# Redesigning a nanobody against a Methylophaga surface antigen domain

The target was a surface antigen domain-containing protein from an unclassified Methylophaga, and the binder was a 118-residue nanobody. All structures were computed, and every effect described here reflects a modelled interface rather than a measurement.

Target sequence: MKGIIIMIATGLSLTINVFAETSNLEFLAGVEAGIDTATAMSDTDLEHTQHVLSAQPIGVAKSWYNEGTSTLYNIKIVKYFQQDKLACVNYDLMVQHNESLDIKPLTACLNHQGNWIASLS

Starting nanobody: EVQLVESGGGLVQPGGSLRLSCAASDYSFTFDFMGWYRQAPGKGREFVAAIESDGAGVYADSVKGRFTISRDNSKNTVYLQMNSLRAEDTAVYYCAAFLNTPTIKYYWGQGTQVTVSS

Structure prediction before any mutation:
């Protein structure tokens, strides 16, 4: 499963050809849940996010619960669109942990490998 | 404003059953989430079960196979059927309903006590 993206901060090594293809930093959609480390998505939560962003109709909310972190996640698709020749999605991510609830309006775009990648802007 | 009204709590013996109900006062809403949380003495509030908009249930591991969540959309009411109750199910049970939008609305009931004791 190609759901894990290792952050490689290699931009400072521009003079070494060996690192040319390692300078791309991509984050799976859902990493934005980690504003509080208690609500950071596990690998399983990131996989759920990939599935939901690929499968759900606009306006249909989908929830799952991470027992290990006591965190409920909910995603509702707002729209699908195209940007820079990529398929993209606007969605609302709800994170509920203990008595705290937060909703983040987010964007993700589908990369060449079929993974939804968090939009940095 | 939406109010959630819980009912069905009480005292029950181990192995017994209870059915909790939660009715929403505003029938114009379709919530993105309706479900149940519980809080035992000295513990934080924990997720129990939720019903999806398509009617599927999401459950905490501790209640799977024993609790069943269902919805009656004509009454805007969510039910929690609790079977095979154990002492560790003793808690105040709270109904919750959320709309997942940037202008978020969320609602909690006042809670209903469930006590499982001989």
């Amino acid at each position: 499963m190609k759901g894990i993206i290792i952050m490689i901060a290699t931009g400072l090594s521009l003079t070494i050809n060996v690192f040319a293809e390692t300078s791309n930093l991509e984050f799976l959609a859902g990493v934005e849940a980690g504003i509080d480390t208690a609500t950071a998505m596990s690998d399983t939560d990131l996989e759920h996010t990939q599935h939901v962003l690929s499968a759900q109709p606009i306006g249909v909310a989908k929830s799952w619960y991470n027992e290990g972190t006591s965190t409920l996640y909910n995603i509702k698709i707002v729209k699908y669109f195209q940007q820079d020749k990529l398929a993209c999605v606007n969605y609302d991510l709800m994170v509920q942990h203990n008595e705290s609830l937060d909703i983040k309006p987010l964007t993700a775009c589908l990369n060449h490998q079929g993974n939804w990648i968090a939009s940095l802007s | 404003e939406v109010q959630l009204v819980e009912s069905g709590g009480g005292l029950v013996q181990p192995g017994g059953s209870l059915r909790l109900s939660c009715a929403a006062s505003d029938y114009s809403f379709t919530f993105d989430f309706m479900g149940w949380y519980r809080q035992a003495p000295g513990k934080g509030r924990e997720f129990v079960a939720a019903i999806e908009s398509d009617g599927a249930g999401v459950y905490a591991d501790s209640v799977k196979g024993r609790f069943t969540i269902s919805r009656d959309n004509s009454k805007n009411t969510v039910y929690l059927q609790m079977n095979s109750l154990r002492a560790e199910d003793t808690a105040v049970y709270y109904c919750a309903a959320f709309l997942n939008t940037p202008t978020i609305k969320y609602y909690w009931g006042q809670g209903t006590q469930v006590t499982v004791s001989s």

Residues are numbered sequentially along each chain, without an antibody numbering scheme. The starting nanobody lay across the target's β-strands. Its CDR1 residue Asp32 formed a salt bridge with target Lys76, and its CDR2 residue Glu52 met target Lys62 and Ser63. Its CDR3 covered target Asn74, Asp92, Met94, Leu101 and Ile103. The framework also took part, with Tyr37, Arg45 and Phe47 reaching target Gln96, Glu99 and Tyr65, respectively.

## Round 1: I104R

With I104R, predicted affinity fell relative to the starting design. In CDR3, Ile104 had packed against target Leu101 and Ile103. Arginine kept the Ile103 contact and formed a salt bridge with target Asp92, but binder Asn100 lost its hold on target Asn74. The new charge pair apparently did not repay these losses, and the substitution was set aside.

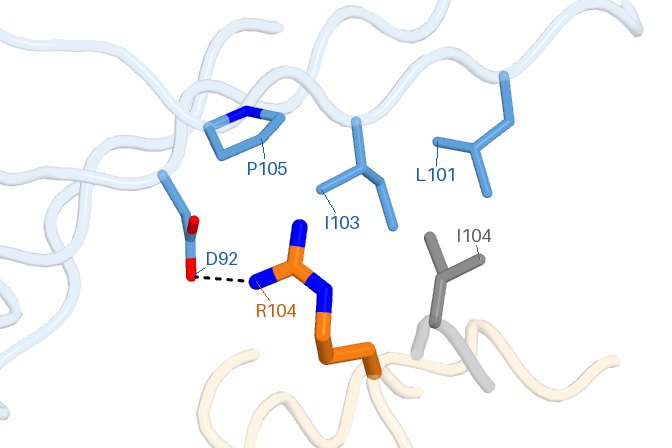
I104R near target Asp92, Leu101, Ile103 and Pro105, with the old side chain gray, the new one orange and target residues blue. In every panel, a dashed line is a polar contact in that particular model; the discussion ignores those that don't recur across predictions.

## Round 2: N100E

N100E was predicted to be highly unfavorable for binding. The CDR3 asparagine had hydrogen-bonded to target Asn74, Lys76 and Asp92, whereas the glutamate variant could not be placed reliably. A negative charge beside Asp92 is a plausible cause. The starting design stayed.

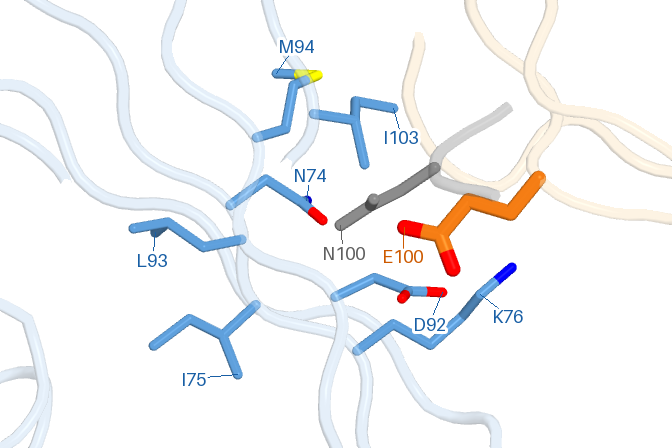
N100E, laid onto the earlier pose, near target Asn74, Lys76, Asp92 and Met94.

## Round 3: N100I/I104R

The N100I/I104R variant showed a gain in predicted affinity and became the best design so far. Ile100 gave up asparagine's hydrogen bonds but still packed against target Asn74, Lys76 and Asp92. Arg104 bridged to Asp92 and lay against target Ile103 and Pro105, while binder Thr101 gained a backbone hydrogen bond to Lys76.

Since I104R alone had fared worse, Ile100 made the difference in this background, perhaps because it needed no polar partners beside the arginine. N100I was not tried alone.

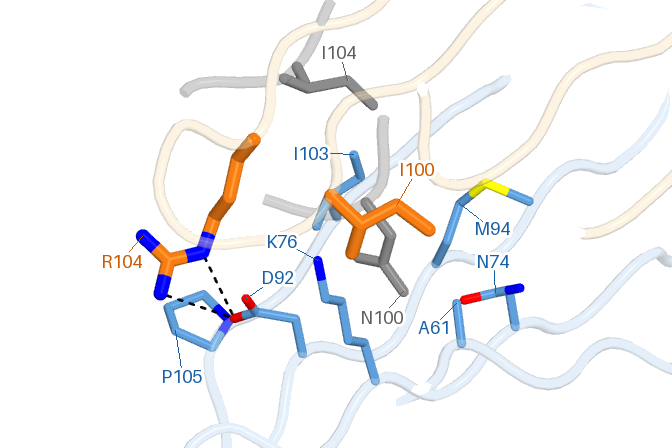
N100I/I104R near target Asn74, Lys76, Asp92, Ile103 and Pro105.

## Round 4: D32I/T101Y

Predicted binding decreased sharply with D32I/T101Y, and no dependable pose emerged. Isoleucine removed the charge that paired Asp32 with target Lys76. Tyrosine put a large ring where CDR3's Thr101 had fitted against target Lys76, Val78 and Asp92. Either could have been responsible, and both were discarded.

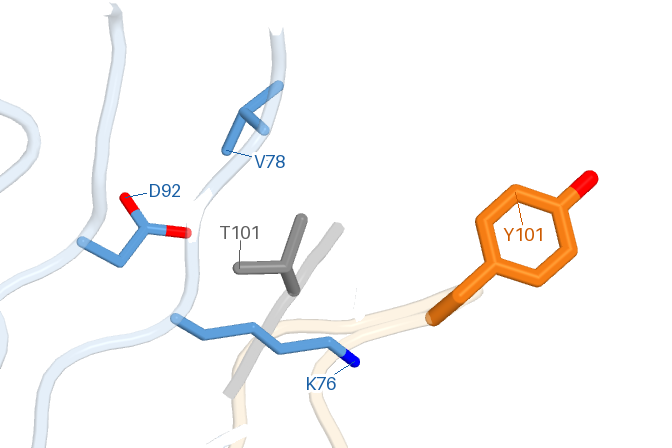
T101Y, laid onto the earlier pose, near target Lys76, Val78 and Asp92.

## Round 5: Y106M

Y106M was predicted to bind more strongly than the best design so far and was carried forward. In CDR3, Tyr106 had touched only target Leu101, while methionine reached both Leu101 and Gln96. Its flexible, nonpolar chain may have followed this surface better than a rigid ring. Nearby, binder Phe98 shifted from target Leu101 to Ile103.

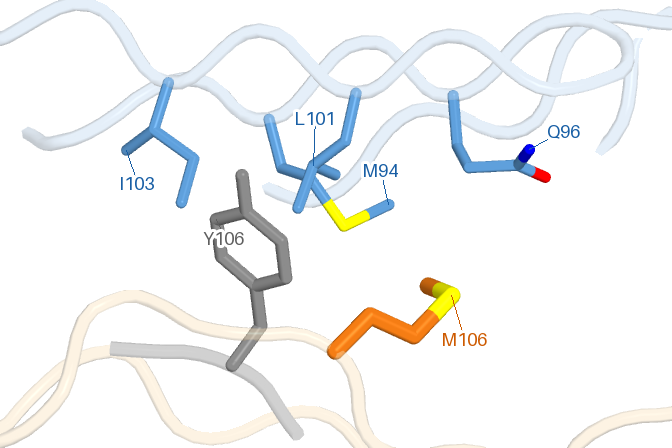
Y106M near target Met94, Gln96, Leu101 and Ile103.

## Round 6: A56Q

For A56Q, predicted affinity stayed about level. Alanine and glutamine alike only grazed target Lys62 from CDR2, so the longer polar side chain found no firm partner. Ala56 was retained.

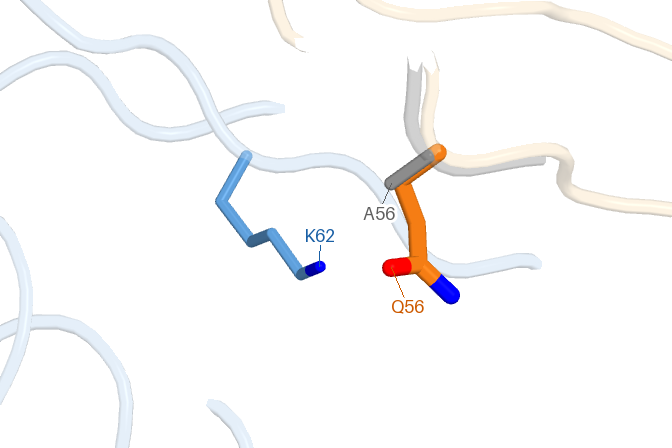
A56Q near target Lys62.

## Round 7: F98Y

F98Y was unfavorable for modelled binding and was dropped. In CDR3, Phe98 had packed against target Asn74, Met94 and Ile103, and tyrosine kept only the last two. Binder Phe33 also lost target Met94, and binder Met106 lost target Gln96. The added hydroxyl gained no hydrogen bond to the target and may have crowded this largely nonpolar patch.

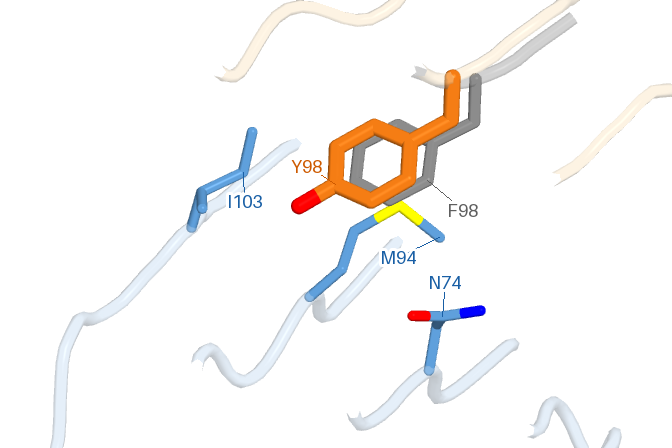
F98Y near target Asn74, Met94 and Ile103.

## Round 8: I100L

The I100L variant brought no real change in predicted affinity. Leucine preserved the packing against target Lys76 and Asp92 and added Ile103, although binder Asp54 lost its salt bridge to target Lys62. Either branched hydrophobic shape seemed to suit the site, and Ile100 stayed.

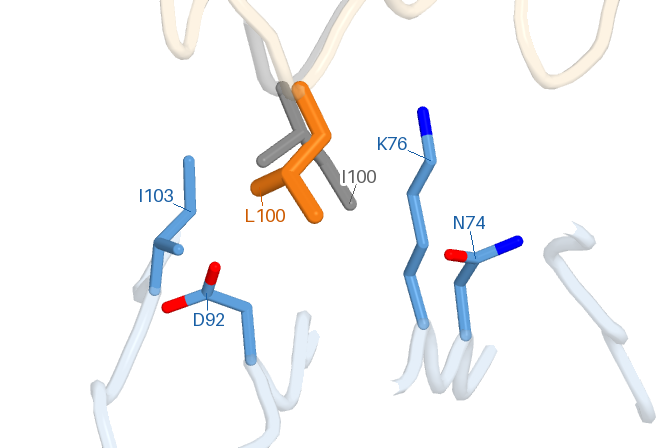
I100L near target Asn74, Lys76, Asp92 and Ile103.

## Round 9: P102G/M106E

Computed binding decreased with P102G/M106E, so neither was kept. Position 102 in CDR3 made no lasting target contact as proline or glycine. Glu106 kept target Leu101 but lost Gln96, and binder Phe98 came away from target Met94 and Ile103. A charge beside the hydrophobic patch or a more flexible loop could each explain the result.

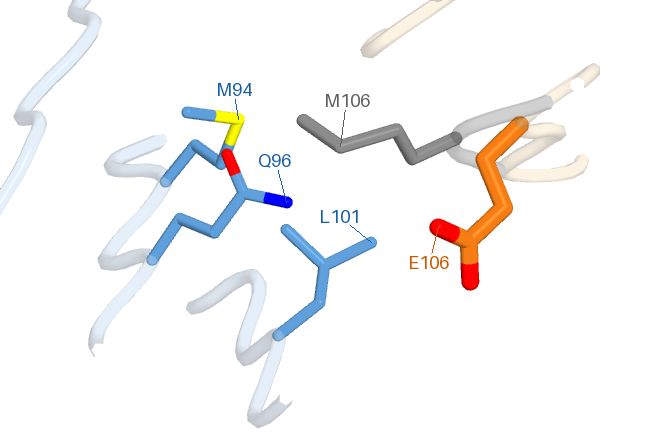
M106E near target Met94, Gln96 and Leu101.

## Round 10: D32L/M106S

D32L/M106S was predicted to be far weaker than the best design so far and was rejected. No credible pose remained. Leucine could not replace Asp32's salt bridge to target Lys76, and serine was probably too short to reproduce Met106's packing against target Gln96 and Leu101. Their separate costs could not be resolved.

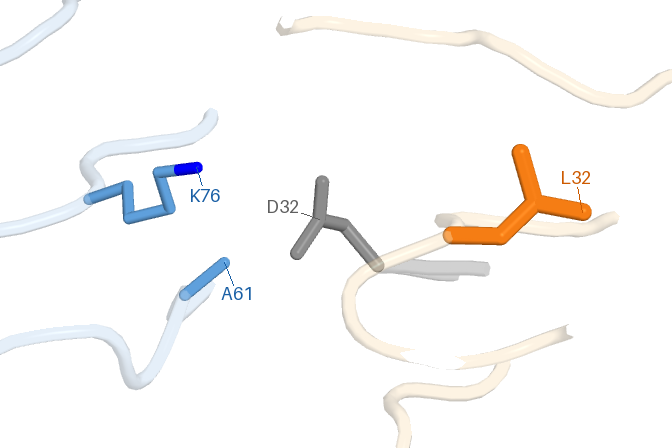
D32L near target Ala61 and Lys76.

## Round 11: D32N

With D32N, predicted affinity fell steeply. Asparagine resembles aspartate in size but has no charge, and it merely brushed target Ala61, Asn74 and Lys76. This single substitution pointed to the Lys76 salt bridge as an anchor, consistent with both paired variants that removed it. Asp32 remained.

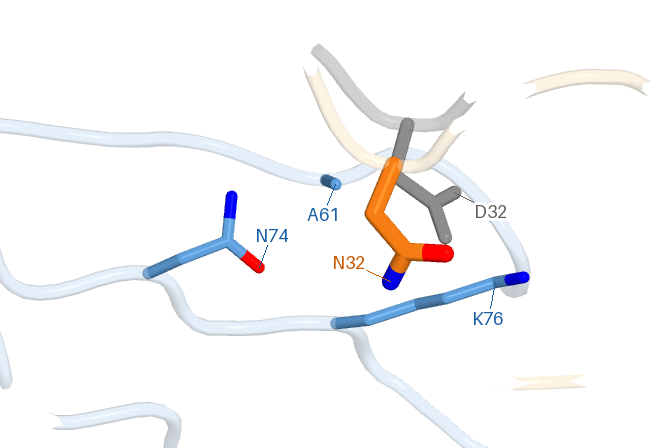
D32N near target Ala61, Asn74 and Lys76.

## Round 12: R104F

R104F was strongly unfavorable for predicted binding and was discarded. Phenylalanine still packed against target Ile103 but could not form arginine's salt bridge with Asp92. That charge pair appeared valuable with Ile100 present, even though arginine had not helped alongside Asn100.

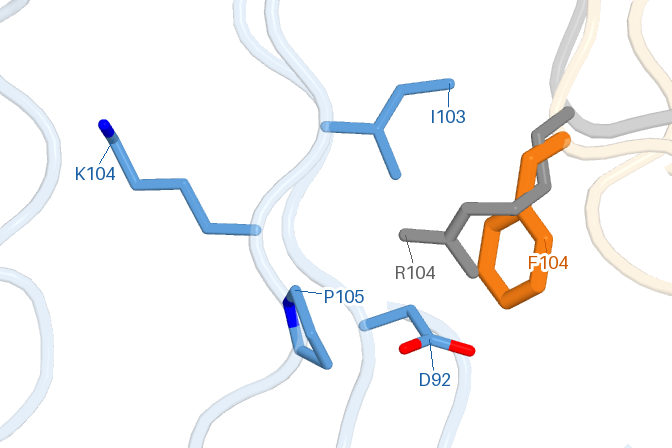
R104F near target Asp92, Ile103, Lys104 and Pro105.

## Round 13: F33L

The F33L variant gained predicted affinity and became the best design so far. In CDR1, Phe33 had packed against target Leu72 and Met94, whereas leucine only skimmed these, Ser63 and Asn74. Elsewhere, binder Arg45 regained its salt bridge to target Glu99, Ile100 regained target Asn74, and Phe98 moved from target Ile103 to Leu101. Leucine's own contacts did not explain the gain, but its smaller size may have let its neighbors settle.

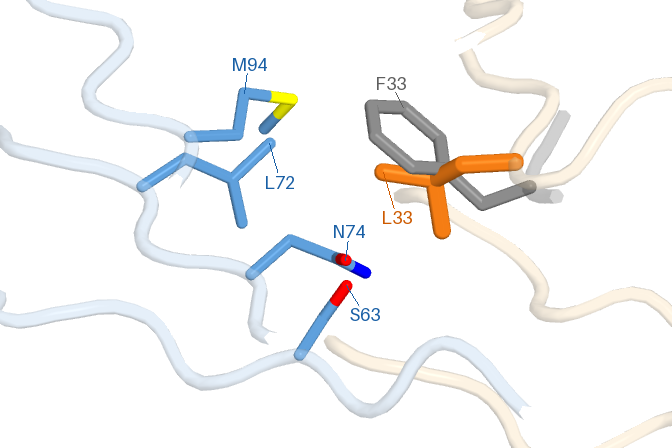
F33L near target Ser63, Leu72, Asn74 and Met94.

## Round 14: L33P

Modelled binding decreased greatly with L33P, so Leu33 stayed. Proline lost the light contacts with target Ser63, Leu72 and Met94, just grazing Ala61 and Asn74. Despite some new CDR3 contacts, the salt bridges from binder Arg45 to target Glu99 and binder Glu52 to target Lys62 disappeared. Proline's constrained backbone may have distorted CDR1 beside Asp32.

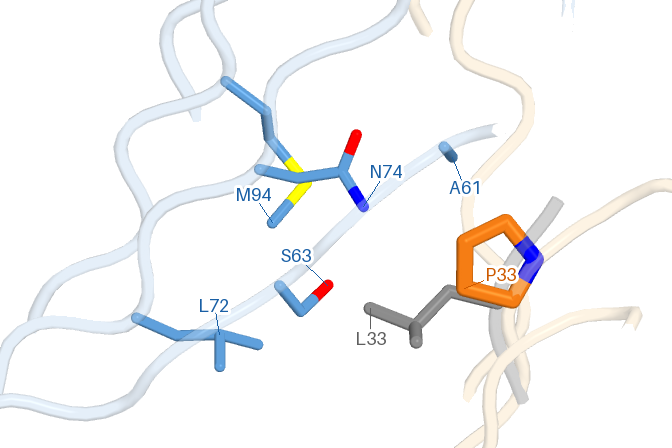
L33P near target Ala61, Ser63, Leu72, Asn74 and Met94.

## Round 15: S53Y/K105R

S53Y/K105R was roughly equivalent to the best design so far in predicted binding and was not adopted. Position 53 in CDR2 had no persistent target contact with either side chain. In CDR3, arginine kept lysine's charge and its marginal contact with target Leu101 and Ile103.

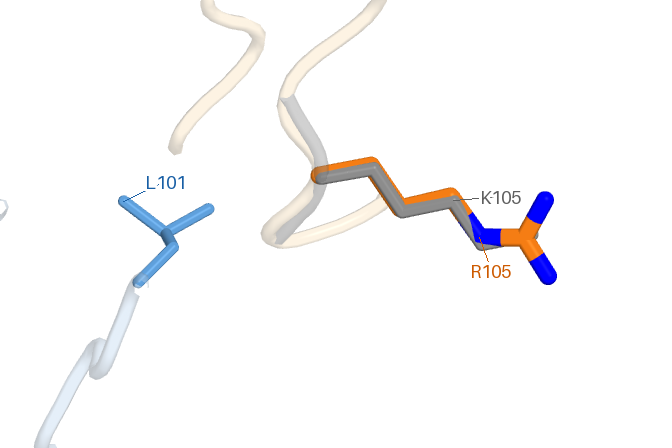
K105R near target Leu101.

## Round 16: E52G

For E52G, predicted affinity held about steady, and Glu52 was retained. Glycine gave up a salt bridge to target Lys62, a hydrogen bond to the Ser63 backbone and packing against both. The contacts did not explain this tolerance, though polar interactions can be worth little when water competes for them.

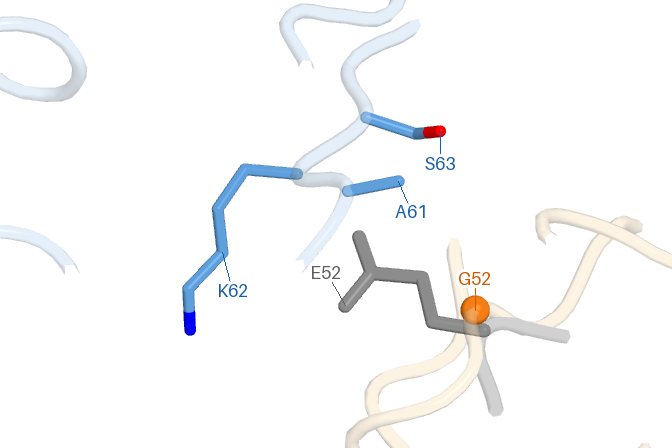
E52G near target Ala61, Lys62 and Ser63.

## Round 17: V58N

V58N was about neutral for predicted binding. In CDR2, Val58 had packed against target Ser63, Trp64 and Tyr65. Asparagine kept only Ser63 but hydrogen-bonded to its backbone, perhaps offsetting the lost packing. Binder Asp54 also lost its salt bridge to target Lys62. Val58 stayed.

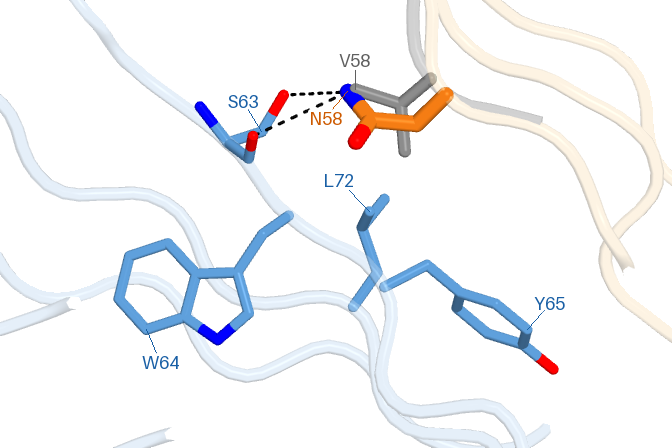
V58N near target Ser63, Trp64, Tyr65 and Leu72.

## The final design and what the target favors

The best design overall carried F33L/N100I/I104R/Y106M. It was predicted to bind far better than the starting nanobody, with a confidently modelled interface.

Final nanobody: EVQLVESGGGLVQPGGSLRLSCAASDYSFTFDLMGWYRQAPGKGREFVAAIESDGAGVYADSVKGRFTISRDNSKNTVYLQMNSLRAEDTAVYYCAAFLITPTRKMYWGQGTQVTVSS

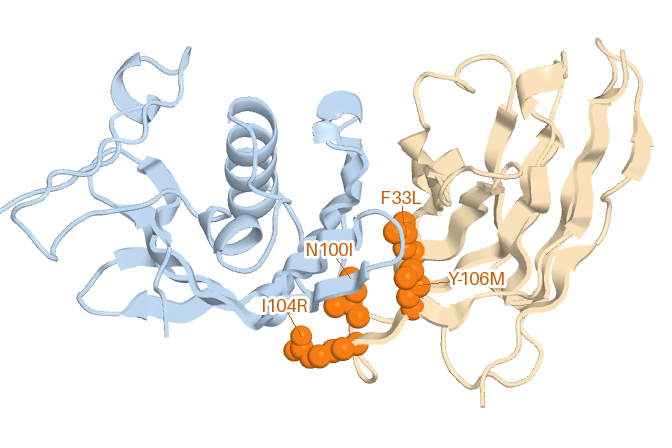
The final complex, with the target pale blue, the binder pale orange and side chains that differ from the start as orange spheres.

The predictions favored two charge pairs: binder Asp32 with target Lys76, and binder Arg104 with target Asp92, the latter alongside isoleucine or leucine at binder position 100. Over the target's Met94, Leu101 and Ile103 patch, they favored phenylalanine at binder position 98 and methionine at 106, with leucine nearby at 33. Framework Tyr37, Arg45 and Phe47 also contacted the target but were never varied. CDR2 tolerated every substitution tried, even the loss of a salt bridge.

The computed results argued against removing the charge at binder position 32 or the established arginine at 104, and against glutamate at 100, tyrosine at 98 or proline at 33.